# Reading a nanobody interface through its mutants: a DUF4313 target

The target is a DUF4313 domain-containing protein from Candidatus Borkfalkia, possibly just one domain of it: MISVRFFLKEGYPVSCELKDGENVFFGGVTAQGEFFCEKGVPYPEMMLRALVNKCMDGRIPVLFARDEWGVDLARFGFEREGGKYACPRERLRLPHDCEKAP

The starting binder is a nanobody (VHH): QVQLVETGGGLVQAGGSLRLSCAASGSTKDIFTTGWFRQAPGKEREFVATILRIVGATYYADSVKGRFTISRDNGKNMVYLQMHSLKPEDTAIYYCAARVWLPDRGGYSVLYWGQGTQVTVSS

The predicted pose of the binder on its target:
């Protein structure tokens, strides 16, 4: 019953929702290249993988994220500076499934 | 709050070099990245280069790789863009931008912008 879908939202190059039963959580990438998600999203890596996949073929040259996704963003190609991350689009990667924690 | 002032723009012949400077003041320790964007007449503002304040990692647009170098001097709160092998298509207003992450939950970073400096490359 968990799904992620993309939708159009004015001012946001990438917008998605994660549906968990009756609960809906939003995330996306801002026009400034920043990954974000709602507080309390139950499967943040699922949403993150969807957003990263979309950006790999997108037009945003450098992506940014905060340490809020519950996963090691370096595995997705990000360079870490404190609780903050940056990644040029061409370095974005989707890690192999066997690299995920249990 | 962060204030940015660009200097070093001007007119240069194709193949020439120019160095842009960006002086930051205010809450400069809150800066995550500082970078350069440019906007040519009738075009959208485009990314040029960025540098992370602490670790110093650099990223460049494909159109400027190998020709432009971004650097910083944190002691002086300066970021520089050294431009070589300039082409007429590099003609634009160049903006310095500093990215600061807000402490609030669910928020976005704030970009502070300079006023811009004109770079004109004649053929």
């Amino acid at each position: 019953m968990i799904s992620v879908r993309f939708f159009l939202k004015e001012g946001y190059p990438v917008s998605c929702e994660l549906k968990d039963g009756e609960n809906v959580f939003f995330g996306g990438v801002t026009a400034q290249g920043e990954f974000f998600c709602e507080k309390g999203v139950p499967y943040p890596e699922m949403m993150l993988r969807a957003l990263v996949n979309k950006c790999m073929d997108g037009r945003i040259p450098v992506l940014f994220a905060r340490d809020e996704w519950g996963v090691d963003l370096a595995r997705f190609g990000f360079e870490r500076e404190g609780g903050k991350y940056a990644c040029p689009r061409e370095r974005l990667r989707l890690p192999h499934d066997c690299e995920k924690a249990p | 709050q962060v204030q940015l002032v660009e200097t070093g723009g001007g007119l240069v012949q194709a193949g020439g070099s120019l160095r842009l400077s960006c002086a930051a003041s205010g809450s400069t320790k809150d800066i995550f990245t500082t970078g350069w964007f440019r906007q040519a007449p009738g075009k959208e503002r485009e990314f040029v280069a960025t540098i992370l304040r602490i670790v110093g990692a650099t990223y460049y647009a494909d159109s400027v790789k190998g020709r432009f170098t971004i650097s910083r001097d944190n002691g002086k709160n300066m970021v520089y863009l050294q431009m070589h092998s300039l082409k007429p298509e590099d003609t634009a207003i160049y903006y310095c931008a500093a990215r600061v992450w807000l402490p609030d939950r669910g928020g976005y970073s704030v970009l502070y912008w300079g006023q811009g400096t004109q770079v004109t490359v004649s053929s």

The site of interest runs across target strands carrying E34, F36, V62, F64, R66, E79, E81 and K84 to A86. Loop residues such as Y12 and Q32 and helix residues E90 and R91 complete it. Numbering is sequential along each chain, with no antibody scheme applied.

All structures and binding outcomes here are computed predictions, not laboratory measurements. Each mutant is built from the best design so far and compared with it. The starting nanobody has no reliably predicted position on the target.

## 1. L52F/R53Y

For L52F/R53Y, the predicted strength of binding shrinks. These changes put aromatic rings in CDR2 and remove a positive charge. Neither design docks convincingly, so no contact can explain the decline.

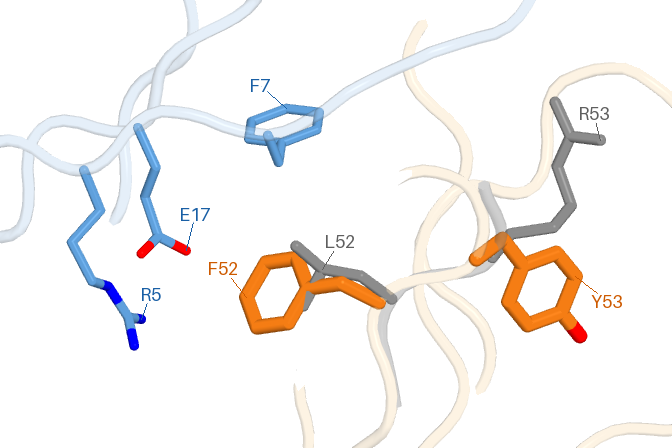
L52F/R53Y near target R5, F7 and E17, with the old binder laid onto the new pose; old side chains are gray, new ones orange and target residues blue. These views use one predicted model apiece and draw its polar contacts as dashes; only those that persist from model to model count as bonds in the text.

## 2. I54L/R99K/W101V

For I54L/R99K/W101V, the computation gives weaker binding. Conservative swaps in CDR2 and CDR3 accompany the loss of a large CDR3 ring. The placement stays uncertain, and the effects cannot be separated.

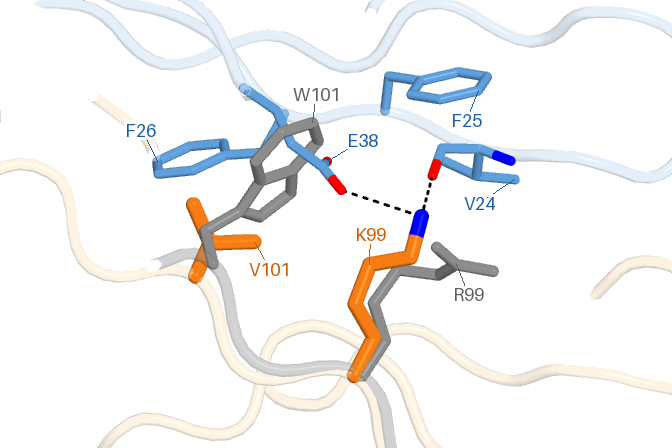
W101V and R99K near target V24, F25, F26 and E38, with the old binder laid onto the new pose.

## 3. I54N/R105K

With I54N/R105K in place, the binder is predicted to underperform the starting design. CDR2 trades a hydrophobic side chain for an amide, while CDR3 keeps its charge. Again there is no dependable interface to interpret.

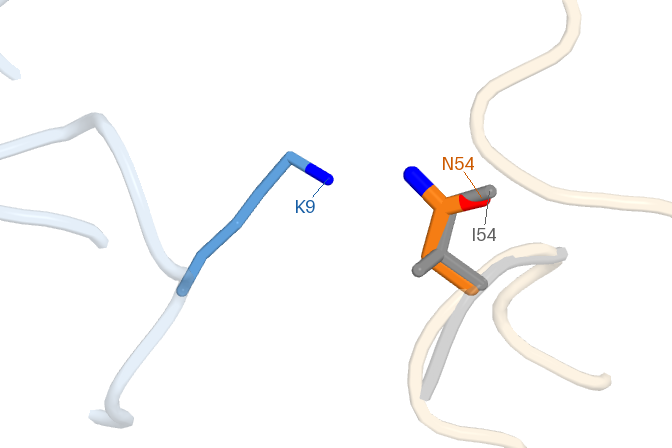
I54N near target K9, with the old binder laid onto the new pose.

## 4. R99N/L111V

Set against the start, R99N/L111V is computed to be negative for binding. Both changes shorten CDR3 side chains, and one removes a charge. The model still cannot settle on a placement.

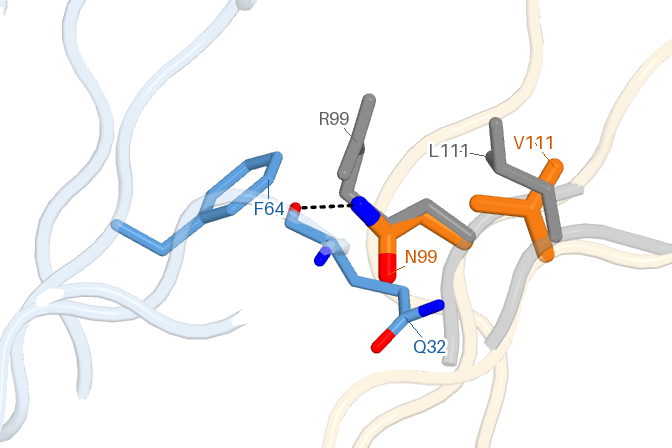
R99N/L111V near target Q32 and F64, with the old binder laid onto the new pose.

## 5. S109H

When S109H is applied, binding is expected to weaken. A small CDR3 hydroxyl gives way to a bulkier imidazole, but with both poses uncertain the cause is unclear. The starting design remains the best so far.

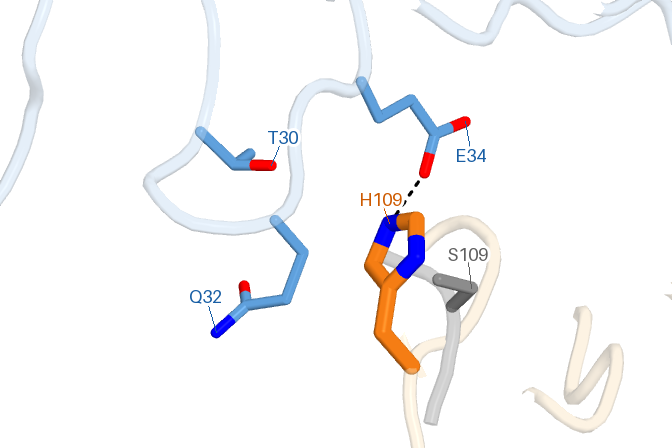
S109H with target T30, Q32 and E34.

## 6. V55K/W101Y

For V55K/W101Y, the predicted strength of binding grows, and a credible pose appears. In CDR2, K55 hydrogen-bonds to the backbone of target R80. It also lies against target E81 and hydrogen-bonds to it through its own backbone. In CDR3, Y101 hydrogen-bonds to target E34 and rests against that residue, R66 and K84.

A positive lysine plausibly suits the acidic stretch around target E79 and E81, and an aromatic ring can lie along the long stems of charged side chains. Neither change can take sole credit, and both are carried forward.

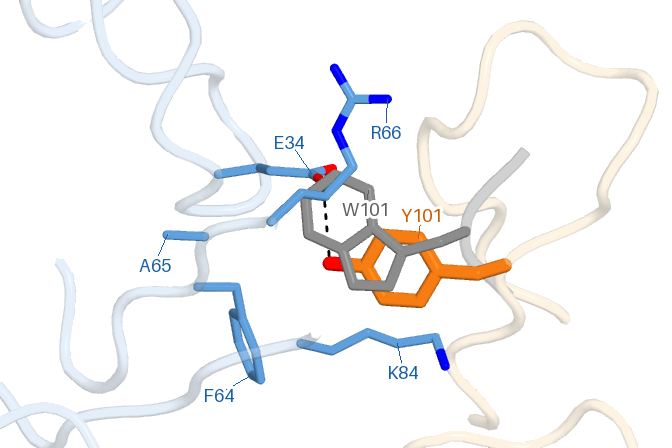
W101Y with target E34, F64, A65, R66 and K84.

## 7. A57S/Y101F/G107K

The computation for A57S/Y101F/G107K gives tighter binding. In CDR2, A57 only grazed target E79, whereas the S57 hydroxyl hydrogen-bonds to it. In CDR3, F101 gives up the hydrogen bond to target E34 but keeps the ring's packing and adds target A65. G107 had a backbone hydrogen bond to target R66, while K107 merely brushes E34 and R66.

Elsewhere, binder L52 now packs against target E79, binder Y59 meets target A86, and the backbone of binder L102 bonds to target R66. The gains apparently outweigh the lost bonds, and all three changes are kept.

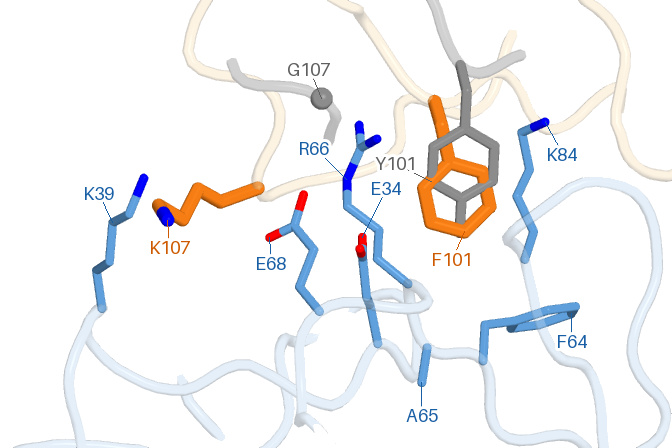
Y101F and G107K with target E34, F64, A65, R66 and K84.

## 8. F32M/L52H

With F32M/L52H in place, the binder is predicted to fall far below the best design so far, and its pose becomes unreliable. F32, in CDR1, had nestled among target F64, E81, K84, Y85 and A86. L52, in CDR2, had leaned on target E79 and E81. Flexible methionine and polar histidine may fit these surfaces poorly, though this mutant cannot apportion the loss.

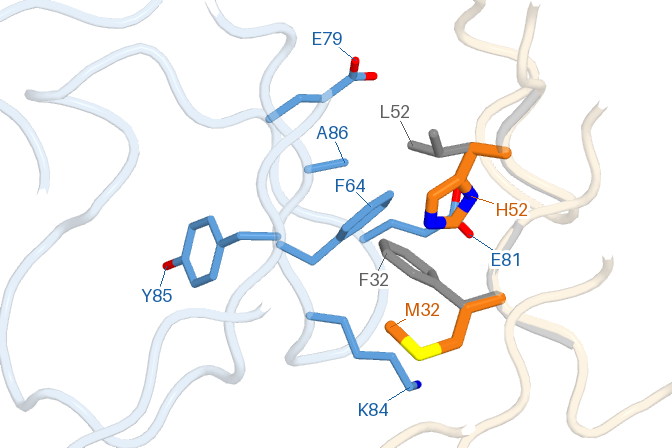
F32M/L52H laid onto the earlier design's pose, with target F64, E79, E81, K84, Y85 and A86.

## 9. F32Y

Against the best design so far, F32Y is computed to be strongly negative for binding, leaving no trustworthy pose. The only addition is a hydroxyl on the CDR1 ring. The niche between target F64 and K84 to A86 probably fits phenylalanine closely, without the room or a bonding partner for that group.

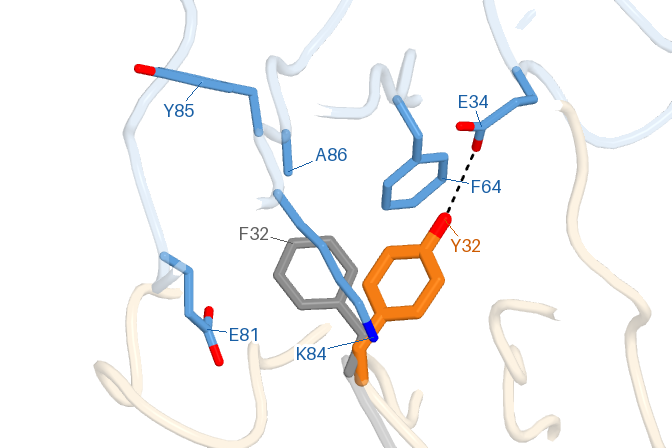
F32Y with target E34, F64, E81, K84, Y85 and A86.

## 10. T33S

When T33S is applied, binding is expected to strengthen greatly. The contacts do not explain why: either CDR1 residue makes only glancing contact with target F64, and binder F101 loses its packing against target E34. Removing a methyl group beside binder F32 might let the loop settle better, but that is conjecture. This mutant becomes the best design so far.

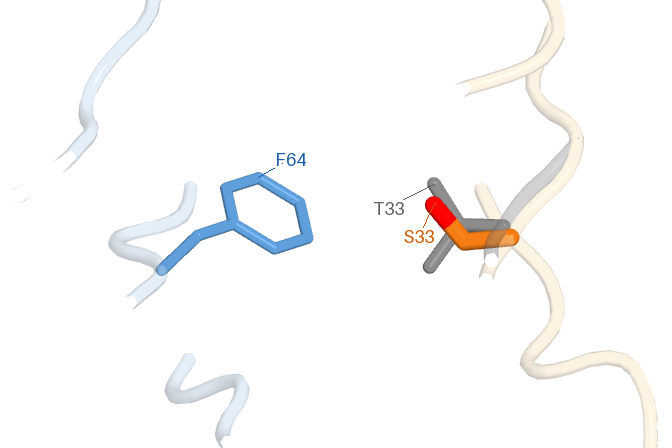
T33S with target F64.

## 11. S33Y/I54H/Y59W

For S33Y/I54H/Y59W, the predicted strength of binding shrinks sharply, and the docking becomes uncertain. In CDR2, I54 had packed against target E81 and bonded to it through the backbone. Y59 had spread over target V62, A86, P88 and R91 while hydrogen-bonding to E79.

Tryptophan lacks that hydroxyl, histidine reshapes the E81 contact, and tyrosine adds bulk at binder position 33. Any of these could be responsible.

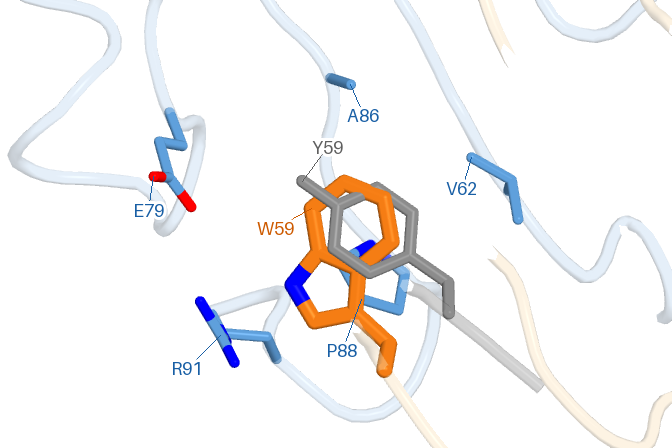
Y59W with target V62, E79, A86, P88 and R91.

## 12. L111N

The computation for L111N gives essentially unaltered binding. The CDR3 leucine rested against target Q32, and the asparagine makes a backbone hydrogen bond to it instead. Binder R99, F101 and Y108 gain packing against target Q32, F64 and E34 respectively, but Y108 loses its hydrogen bond to target Y12. The exchanges seem to cancel, and L111 stays.

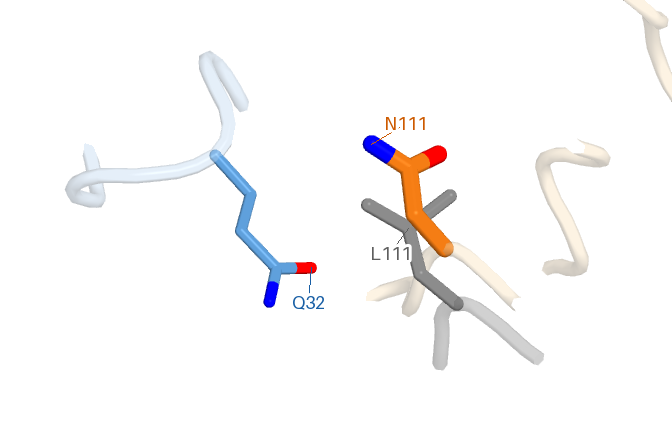
L111N with target Q32.

## 13. L52H

With L52H in place, the binder is predicted to do far worse than the best design so far, with no clear pose. L52 had packed against target E79, E81 and A86. Despite the acidic neighbours, this spot seems to favor leucine's nonpolar shape. Since L52H is damaging alone, it could account for mutant 8, leaving the effect of F32M unknown.

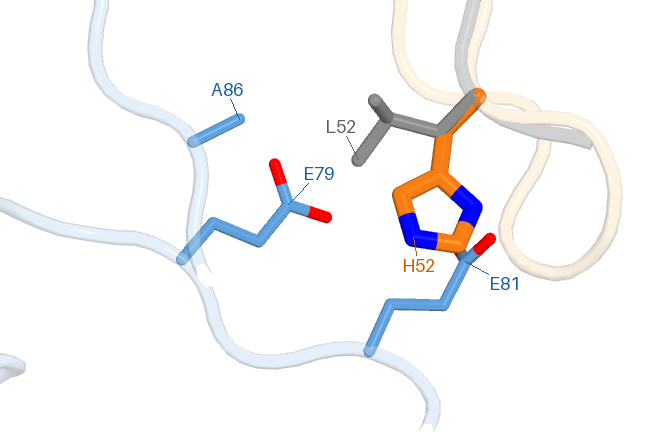
L52H laid onto the earlier design's pose, with target E79, E81 and A86.

## 14. K55Q/Y108V/S109F

Relative to the best design so far, K55Q/Y108V/S109F is computed to be strongly negative for binding, and the placement is no longer dependable. K55Q removes the charge beside target E81. In CDR3, Y108 had covered target Y12, T30 and F36 and hydrogen-bonded to Y12, which valine's side chain cannot do. S109 had bonded to target E34 through both backbone and hydroxyl, and phenylalanine replaces that hydroxyl with a bulky ring. No single change can be blamed.

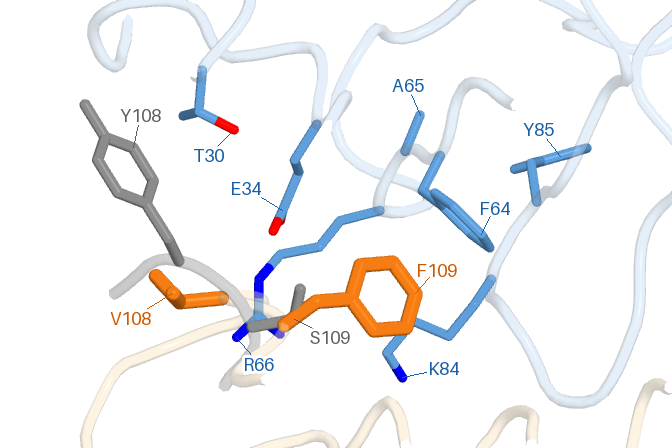
Y108V and S109F laid onto the earlier design's pose, with target residues including T30, E34, F64, R66 and K84.

## 15. L52A/Y108S

When L52A/Y108S is applied, binding is expected to weaken greatly, and the model loses confidence in the pose. Alanine offers little of leucine's packing against target E79, E81 and A86. Serine keeps a hydroxyl but lacks the ring that covered target Y12, T30 and F36. Lost packing at either or both positions is the likely cause.

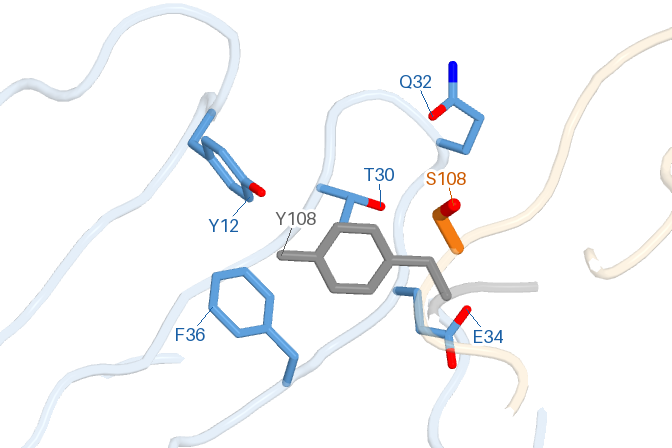
Y108S with target Y12, T30, Q32, E34 and F36.

## 16. K55F

For K55F, the predicted strength of binding shrinks steeply, and no convincing pose remains. Phenylalanine cannot replace lysine's hydrogen bond to the backbone of target R80, and it brings no charge to complement target E81. This suggests that the position needs a long, positive hydrogen-bond donor, consistent with the poorer designs carrying valine or glutamine there.

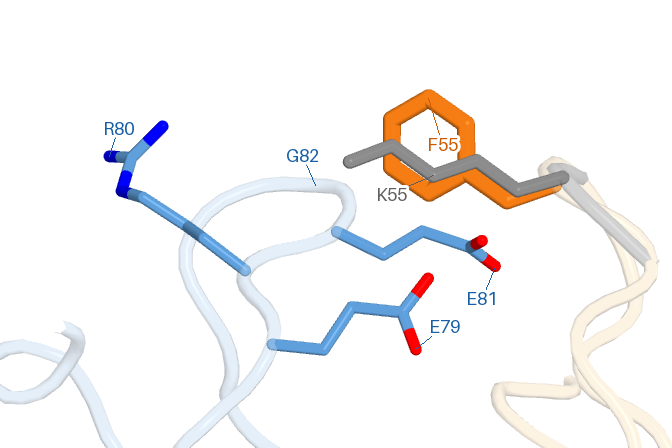
K55F laid onto the earlier design's pose, with target E79, R80, E81 and G82.

## The resulting design and its interface

The best design overall is mutant 10, which carries T33S/V55K/A57S/W101F/G107K. It has a confidently modelled interface and is predicted to bind far better than the start.

Its sequence is: QVQLVETGGGLVQAGGSLRLSCAASGSTKDIFSTGWFRQAPGKEREFVATILRIKGSTYYADSVKGRFTISRDNGKNMVYLQMHSLKPEDTAIYYCAARVFLPDRGKYSVLYWGQGTQVTVSS

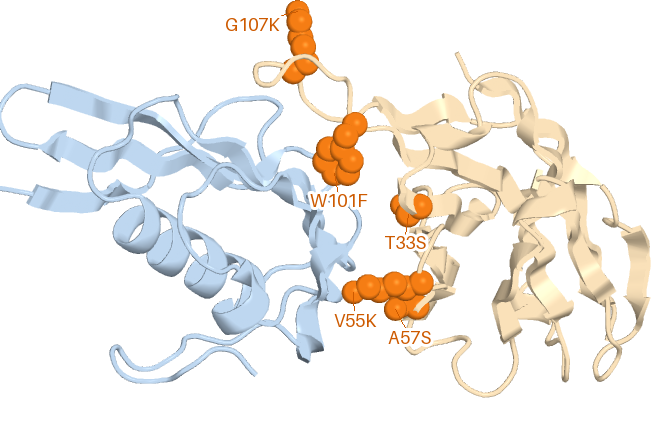
The whole final complex, with the target pale blue, the binder pale orange and the side chains that differ from the start shown as orange spheres.

In CDR1, the predictions favor phenylalanine at binder position 32, set among target F64, E81 and K84 to A86, with a small serine beside it at 33. In CDR2, they favor leucine at 52 and lysine at 55 along the target's acidic E79 to E81 stretch. Binder I54 adds packing there, and the hydroxyls of S57 and Y59 bond to target E79.

In CDR3, the favored design lays F101 against target A65, R66 and K84, and Y108 against target Y12, T30 and F36. Binder S109 bonds to target E34 and binder R99 to the backbone of target Q32. The backbones of binder L102, D104 and K107 engage target R66. From the framework, F47 rests on target P61 and V62, and K65 forms a salt bridge with target E90. Support for these residues comes from modelled contacts and combined changes, so their individual importance is less certain.

Binder position 111 tolerates either leucine or asparagine. The predictions argue most clearly against tyrosine at 32, histidine at 52 and phenylalanine at 55. They also suggest caution about adding bulk at 33, 59 or 109 and about shrinking 52 or 108, although those changes were only tried in combination once the interface had formed.